# Nanobody replacements against trehalose 6-phosphate phosphatase

Target, trehalose 6-phosphate phosphatase from Micrococcales: MALPASLTAALEELARRPSVLVASDFDGVLAPFVQDPMDAKPLEGTIDDLAALAALPRTHAAVVSGRDLDVLTELTGLEDGSPVTRIGSHGAQSSHDDADDLGEEQQQLLERLTGDLHDVVEAHPGVRLEHKPAATVLHTRGQEEHVAEAAVRSALEVAQRHTGVKVLQGKNVVEMSVVTADKGTALKALQEKVGADAALYIGDDVTDEHAFEVMAEPDVSVKVGEGETAARFRVDSGEQVAEALRLLVRLRREATAS

Starting nanobody (VHH): QVQLVESGGGLVQAGGSLRLSCAASGFTDRIVYMYWYRQAPGKEREWVAAINVSSGSTRYADSVKGRFTISRDNAKNTVYLQMNSLKPEDTAVYYCNVAAADRGGWLDFYWGQGTQVTVSA

A model of the two together, with the target as the first chain:
Amino acid sequence: MALPASLTAALEELARRPSVLVASDFDGVLAPFVQDPMDAKPLEGTIDDLAALAALPRTHAAVVSGRDLDVLTELTGLEDGSPVTRIGSHGAQSSHDDADDLGEEQQQLLERLTGDLHDVVEAHPGVRLEHKPAATVLHTRGQEEHVAEAAVRSALEVAQRHTGVKVLQGKNVVEMSVVTADKGTALKALQEKVGADAALYIGDDVTDEHAFEVMAEPDVSVKVGEGETAARFRVDSGEQVAEALRLLVRLRREATAS
Amino acid sequence: QVQLVESGGGLVQAGGSLRLSCAASGFTDRIVYMYWYRQAPGKEREWVAAINVSSGSTRYADSVKGRFTISRDNAKNTVYLQMNSLKPEDTAVYYCNVAAADRGGWLDFYWGQGTQVTVSA
């Protein structure tokens, strides 16, 4: 279970940087995949080590996930008082951001989008809207297929009329967001916000490749598992991730002890 | 780079036919929907037809039902609009639009430059 020597050396160098951001995906990285997604549990010590890192001088930590922010909070146990930043919905939600972070143009866009979507709801009784701080969600559950399909089509047409709207289409839902985010943009935004000189990012899937693609030396990017990757380094398992985080805690404590 | 290239527009007499094509290239995201829209002079852009890539399901605006047919060639990522029994009211710039899903399921919409269709009386 030894880390690759090249990764160990890169973590040593990272730990000596003036200001460091440590960020990681949750599923498949900090927590093993399980059959019921709500049963996912972080590997022992990983969340505690992120919190320990975030408590050190000039050291910041985050969990970056595709899961909704409320679900991510529940599964990690990281509450609003935690120094570890939670970023959900592939970067569209952040525990350090709120509705006040929307610019005036985005707020006006959300209002116009929502107003146009009321026309869709009026045309399709039984379809309803859910309002989120940066998005409006169309729900079609319980409707006949042709009604749901027409409502979804109308909602997509509404979204197409508005520059800057991203759409997530799921089963019986269409979420329309006024923020553009992926894990790469979320990572860079956080790094800039906290003033980190270098970042570690650990991920295992294609959404994490968005983060790897915006990272460069002296950043440390780590892919968990097999597959083609833009990451500089690779580990085989979540256990090696836990080892890497534990090592980084020790190294960063030493580097920041003054 | 993502590109949408329309072709097949032109001048035709009323009652005639045209076939528009839109070739989609450079997409790394999964194409989910392909559409045709049109914009007549002095009018707002309007939806004409749609195809769901996975199901093959098609839909049409009432003004074109029975006259226009949307279809696609999966091997070439090309969508077509067969326009029959054309009327002067069909005169417009016709736009291809593609909805593609990123790895998180979020849709982005891409527009072509348009192709002119003119139907003379």
């Amino acid at each position: 279970m030894a880390l690759p020597a090249s990764l160990t050396a890169a973590l040593e160098e990272l730990a000596r940087r003036p200001s460091v951001l440590v960020a990681s995906d949750f599923d498949g990285v900090l927590a093993p995949f399980v059959q019921d997604p709500m049963d996912a549990k972080p590997l022992e010590g990983t969340i505690d080590d992120l919190a320990a890192l975030a408590a050190l001088p000039r050291t910041h930590a985050a969990v970056v996930s595709g899961r909704d922010l409320d679900v991510l909070t529940e599964l990690t146990g990281l509450e609003d008082g935690s120094p570890v930043t939670r970023i959900g919905s592939h970067g569209a939600q952040s525990s350090h951001d709120d509705a006040d972070d929307l610019g005036e143009e985005q707020q006006q866009l959300l209002e116009r989008l929502t107003g146009d979507l009321h026309d869709v709801v009026e045309a399709h009784p039984g379809v309803r809207l859910e309002h989120k701080p940066a998005a409006t969600v169309l729900h079609t559950r319980g409707q006949e297929e042709h009604v749901a399909e027409a409502a979804v089509r109308s909602a997509l047409e509404v979204a197409q009329r508005h520059t800057g709207v991203k759409v997530l289409q799921g089963k019986n839902v269409v979420e329309m967001s006024v923020v553009t985010a992926d894990k790469g943009t979320a990572l860079k935004a956080l790094q800039e916000k906290v003033g980190a000189d270098a970042a570690l990012y650990i991920g295992d899937d294609v959404t994490d490749e968005h983060a790897f693609e915006v990272m460069a030396e002296p950043d440390v990017s780590v892919k968990v598992g097999e597959g083609e990757t833009a990451a500089r380094f690779r580990v085989d398992s979540g256990e090696q991730v836990a080892e890497a985080l534990r090592l980084l805690v020790r190294l960063r404590r030493e580097a920041t002890a003054s | 780079q993502v590109q949408l290239v329309e072709s097949g527009g032109g001048l035709v007499q009323a009652g005639g036919s045209l076939r528009l094509s839109c070739a989609a290239s450079g997409f790394t995201d999964r194409i989910v929907y392909m559409y045709w829209y049109r914009q007549a002079p002095g009018k707002e852009r309007e939806w004409v037809a749609a195809i769901n890539v996975s199901s093959g399901s098609t839909r049409y605006a009432d003004s074109v039902k029975g006259r226009f047919t949307i279809s696609r060639d999966n091997a070439k990522n090309t969508v077509y609009l067969q326009m029959n029994s054309l009327k002067p009211e069909d005169t417009a710039v016709y736009y291809c639009n593609v909805a593609a899903a990123d790895r998180g399921g979020w849709l982005d919409f891409y527009w072509g430059q348009g192709t002119q269709v003119t139907v003379s009386a």

The target site comprised a helical stretch from E145 to Q160, a strand from K166 to Q169, loop residues A181 and D182, and helical residues between V206 and E213. All structures and outcomes were computed, and no binding was measured. Numbering is sequential along each chain and follows no antibody scheme. Every replacement was made in the binder, and each candidate was compared with the working design, the best one up to that point.

## D to S at position 102

D102 lay in CDR3 of the starting design, which could not be placed reliably on the target. Changing it to serine sent predicted binding sharply up, and the candidate became the working design. S102 made no lasting target contact, so the contacts did not explain the gain. Removing a negative charge may have suited a site rich in acidic residues.

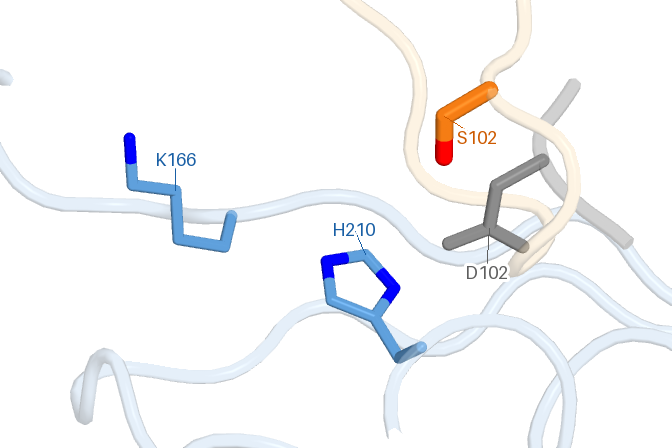
D to S at position 102 with target K166 and H210, showing the old side chain in gray, the new one in orange and target residues in blue. The close-ups each come from a single predicted structure, whose polar contacts are dashed; a bond that most other predictions lack is treated as absent in the text.

## V to I at position 32 and S to D at position 102

Neither V32 in CDR1 nor S102 had a stable target contact. The pair of replacements was predicted to be a large setback and was dropped. I32 stayed clear of the target, and D102 grazed target H90. The pose shifted, separating binder Y33 from target V152 and binder Y35 from target R153. Binder R103 gained a salt bridge to target D204, but binder R59 approached the like charge of target R153. The restored aspartate was a plausible cause, although its effect was not isolated.

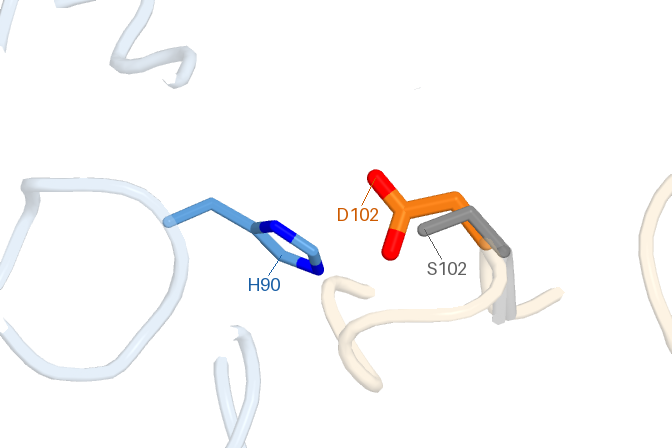
S to D at position 102 with target H90, the two binders superimposed.

## S to R at position 55

S55 in CDR2 brushed target E145 and E149. Arginine was evaluated there and badly hurt predicted binding. The discarded candidate had no reliable placement, leaving no contacts to explain the loss. Nearby glutamates were apparently not enough to make a long, positive side chain suitable.

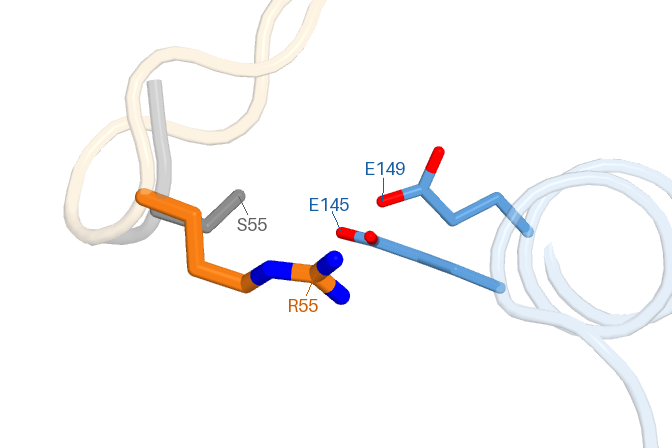
S to R at position 55 with target E145 and E149, the two binders superimposed.

## S to I at position 55 and W to Y at position 106

S55 only skimmed the target, whereas W106 in CDR3 lay against target K166, V167, L168, D182 and H210 and hydrogen-bonded to H210. With both replacements, predicted binding went up, and both entered the working design. I55 rested against target E145, perhaps using the nonpolar stem of that glutamate. The smaller Y106 kept contact with K166, L168 and H210 but lacked the hydrogen bond, and binder R103 left target E213. Neither replacement could be credited alone.

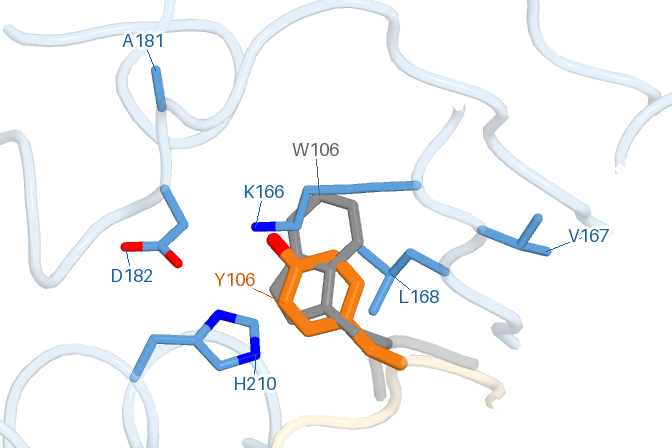
W to Y at position 106 with target K166, V167, L168, A181, D182 and H210.

## G to A at position 104

G104 in CDR3 lightly touched target L168, V206, T207 and H210. Alanine was a setback in the prediction, so glycine stayed. A104 sat against target E209 and H210, and its backbone hydrogen-bonded to target E213. Despite these contacts, the methyl group may have pushed the loop away from a fit that glycine allowed.

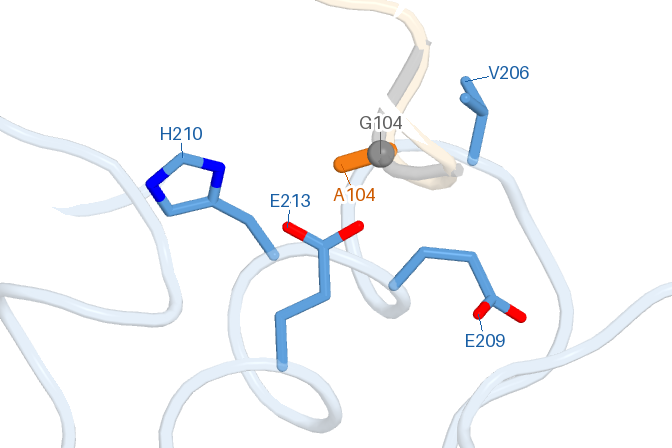
G to A at position 104 with target V206, E209, H210 and E213.

## S to Y at position 57

S57 in CDR2 hydrogen-bonded to target E149. Tyrosine severely hurt predicted binding and was rejected. Y57 made only glancing contact with E149, the pose shifted, and binder I55 and R59 both lost target E145. The ring probably took up too much room and carried its hydroxyl too far out to replace that of serine.

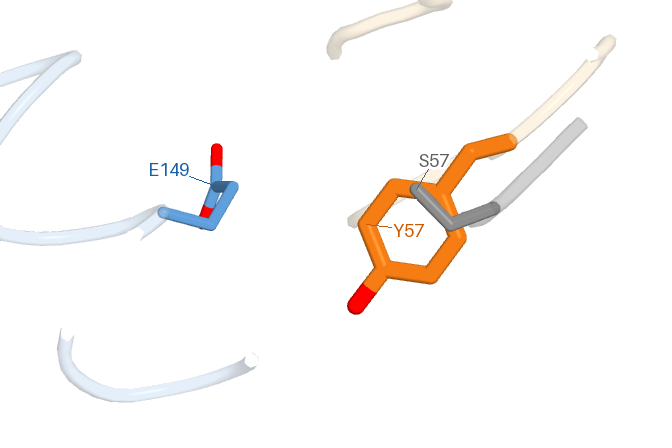
S to Y at position 57 with target E149.

## Y to V at position 35

Y35 in CDR1 lay against target R153. With valine, predicted binding went down, and tyrosine was retained. V35, presumably too short, made no steady target contact. Binder W47 gained contact with target E157, but binder Y37 and W111 lost their hydrogen bonds to target E157 and Q160, respectively. The salt bridge from binder R59 to target E145 also disappeared.

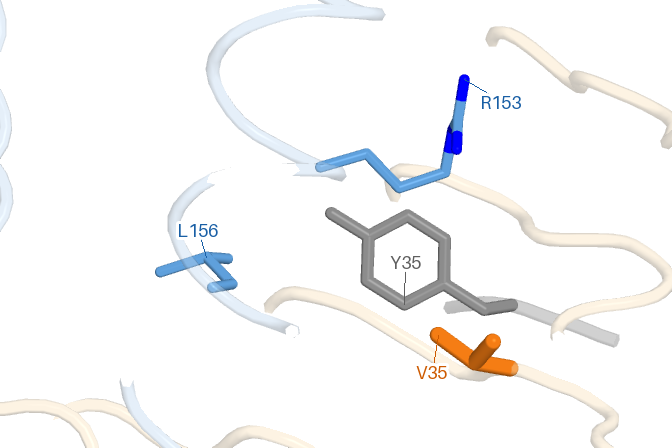
Y to V at position 35 with target R153 and L156.

## Y to F at position 106

Y106 rested on target K166, L168 and H210. Phenylalanine was predicted to be a wash, and the working design stood. However, the binder adopted a different pose, with F106 against target P37, R128, E130 and H139. The similar outcome therefore did not show that the hydroxyl was dispensable at the original site.

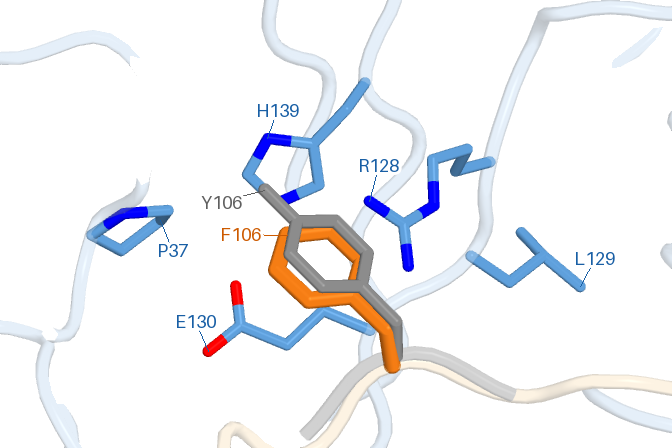
Y to F at position 106 with target P37, R128, L129, E130 and H139, the two binders superimposed.

## Y to Q at position 33

Y33 in CDR1 nestled against target V152, L156 and Q169 and hydrogen-bonded to Q169. Glutamine greatly hurt predicted binding and was not kept. The candidate could not be positioned with confidence. Glutamine can form hydrogen bonds, but it probably could not cover the nonpolar V152 and L156 as the ring had.

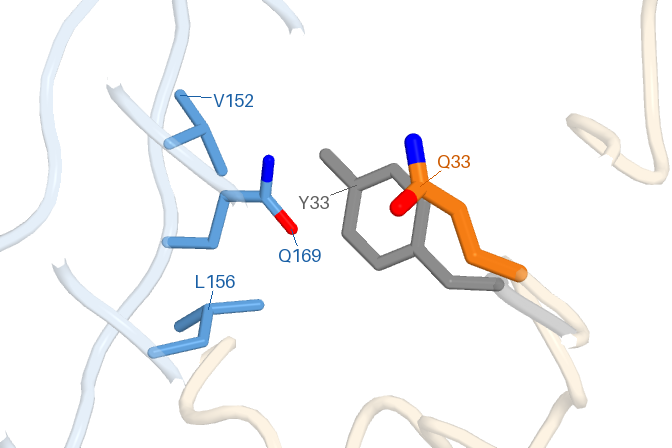
Y to Q at position 33 with target V152, L156 and Q169, the two binders superimposed.

## S to T at position 57

S57 supplied a hydrogen bond to target E149. With threonine, predicted binding was essentially flat, and serine remained. T57 preserved the bond, suggesting that a short hydroxyl-bearing side chain was what this position needed. The salt bridge between binder R59 and target E145 was lost at no evident cost.

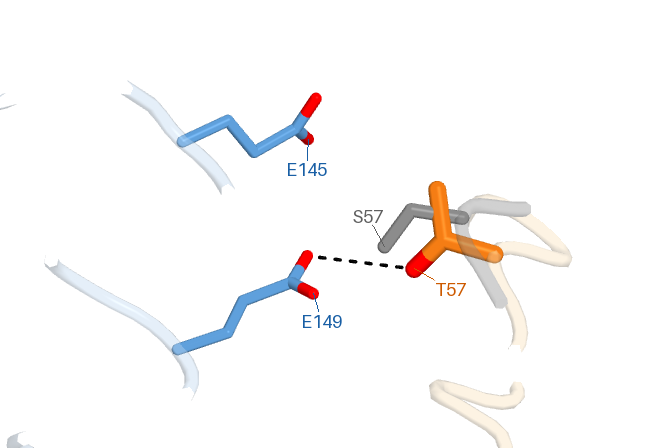
S to T at position 57 with target E145 and E149.

## Y to F at position 35

Y35 met target R153, and phenylalanine offered the same ring without the hydroxyl. The replacement was predicted to be a large setback and was discarded. F35 still lay against R153, yet the Y37 hydrogen bond to target E157 and the R59 salt bridge to target E145 vanished, as they had with valine. The hydroxyl may have helped organize this binder face, but the contacts did not explain why phenylalanine cost more than valine.

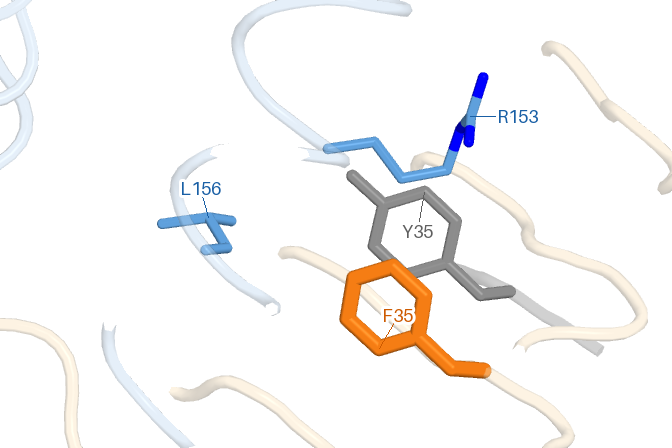
Y to F at position 35 with target R153 and L156.

## R to M at position 59

R59 in CDR2 formed salt bridges with target E145 and E149 and lay against target H146. Methionine helped predicted binding and joined the working design. M59 settled against target E149, A150 and R153, while binder Y37 lost its packing against target E157. Exposed salt bridges often contribute little, and a flexible, neutral side chain could plausibly cover A150 and the stem of R153 without charge repulsion.

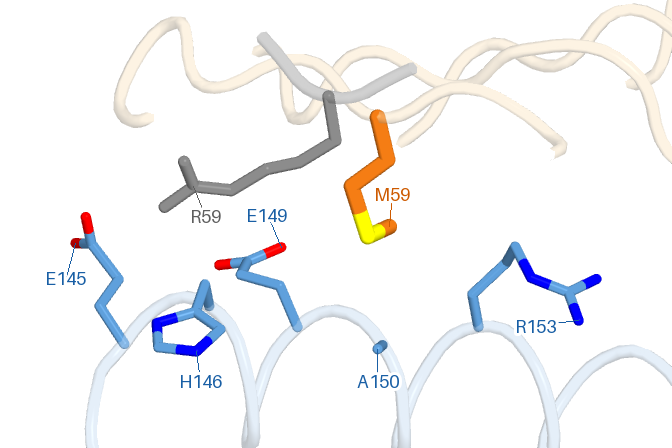
R to M at position 59 with target E145, H146, E149, A150 and R153.

## G to L at position 105

G105 in CDR3 made a backbone-to-backbone hydrogen bond with target Q169. Leucine brought predicted binding down, so glycine was retained. L105 kept that bond and added contact with target L168, but the backbone hydrogen bond to target H210 passed from binder G104 to R103. The added bulk may have distorted the loop enough to outweigh the new packing.

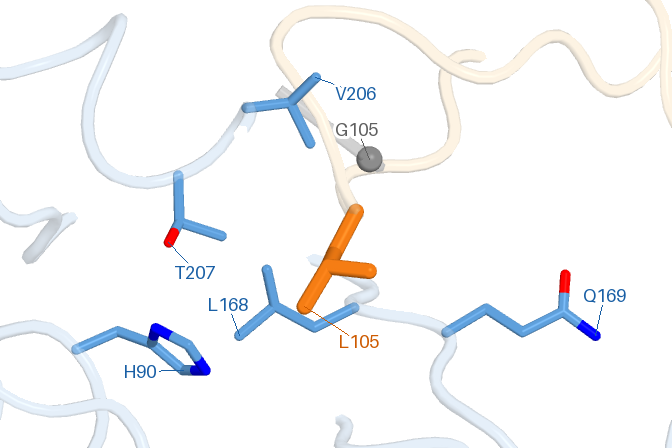
G to L at position 105 with target H90, L168, Q169, V206 and T207.

## Y to F at position 33 and I to L at position 55

Y33 covered target V152 and L156 and hydrogen-bonded to target Q169, while I55 rested on target E145. The pair was a large predicted setback and was rejected. The binder moved to another surface, with F33 against target L110, E111, T114 and H131 and L55 against target Q107. Losing the hydrogen bond to Q169 may have contributed, but the two replacements were not tested separately.

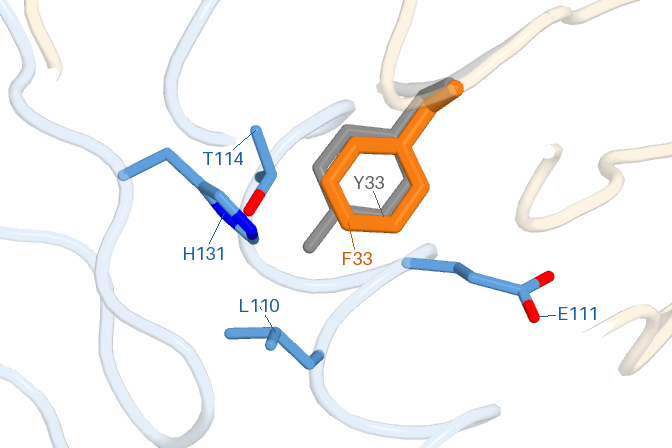
Y to F at position 33 with target L110, E111, T114 and H131, the two binders superimposed.

## F to A at position 109

F109 in CDR3 lay against target L156, Q160 and V167. Alanine severely hurt predicted binding and was not adopted. No dependable pose emerged, which suggested that the ring had anchored the binder between the target's helix and strand, a space too large for a methyl group to fill.

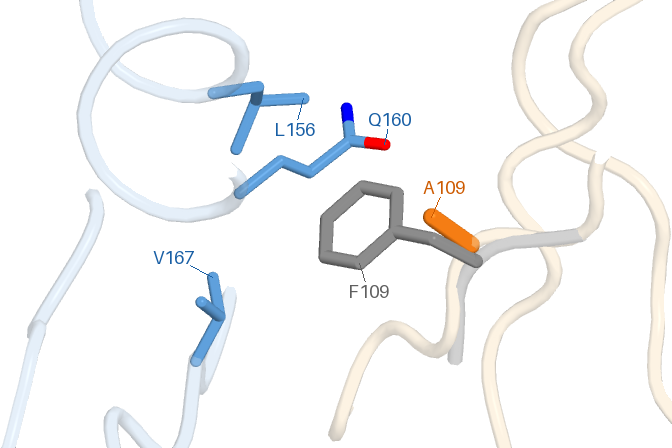
F to A at position 109 with target L156, Q160 and V167, the two binders superimposed.

## The resulting design

The best design overall combined D to S at position 102, S to I at position 55, W to Y at position 106 and R to M at position 59. Its predicted binding was far better than that of the starting design, and its interface was modelled with confidence.

Final sequence: QVQLVESGGGLVQAGGSLRLSCAASGFTDRIVYMYWYRQAPGKEREWVAAINVSIGSTMYADSVKGRFTISRDNAKNTVYLQMNSLKPEDTAVYYCNVAAASRGGYLDFYWGQGTQVTVSA

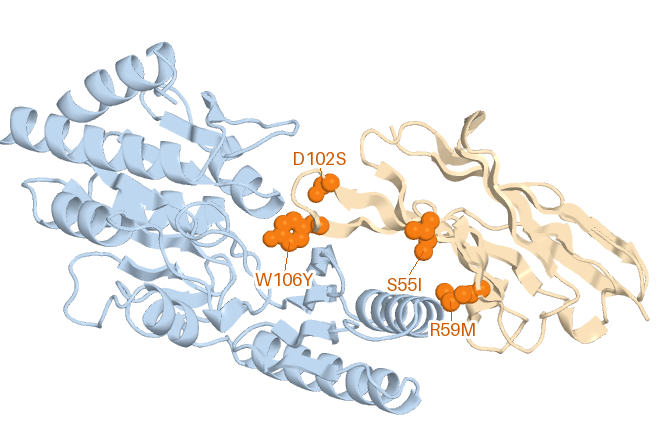
The whole final complex, with the target in pale blue, the binder in pale orange and the side chains that differ from the start as orange spheres.

## What the predictions favored

The predictions favored aromatic rings around target L156: binder Y33, which also hydrogen-bonded to target Q169, and binder F109, which reached target V167. Along the same helix, they favored tyrosine at binder position 35 against target R153, methionine at 59 over target A150, and serine or threonine at 57 near target E149. Binder I55 on target E145 and Y106 on target K166, L168 and H210 were supported only as a pair.

In CDR3, the predictions favored glycines at 104 and 105, whose backbones bonded to target H210 and Q169, and serine over aspartate at 102. Binder L107 paired its backbone with target V167, W47 touched target R153, N52 hydrogen-bonded to target E149, and N97 and W111 hydrogen-bonded to target Q160, but these positions were never varied.

The predictions argued against arginine at 55, a bulky ring at 57, side chains at 104 or 105, removal of the ring at 33 or 109, and removal of the hydroxyl at 35. Added contacts and nearby opposite charges did not by themselves ensure better predicted binding.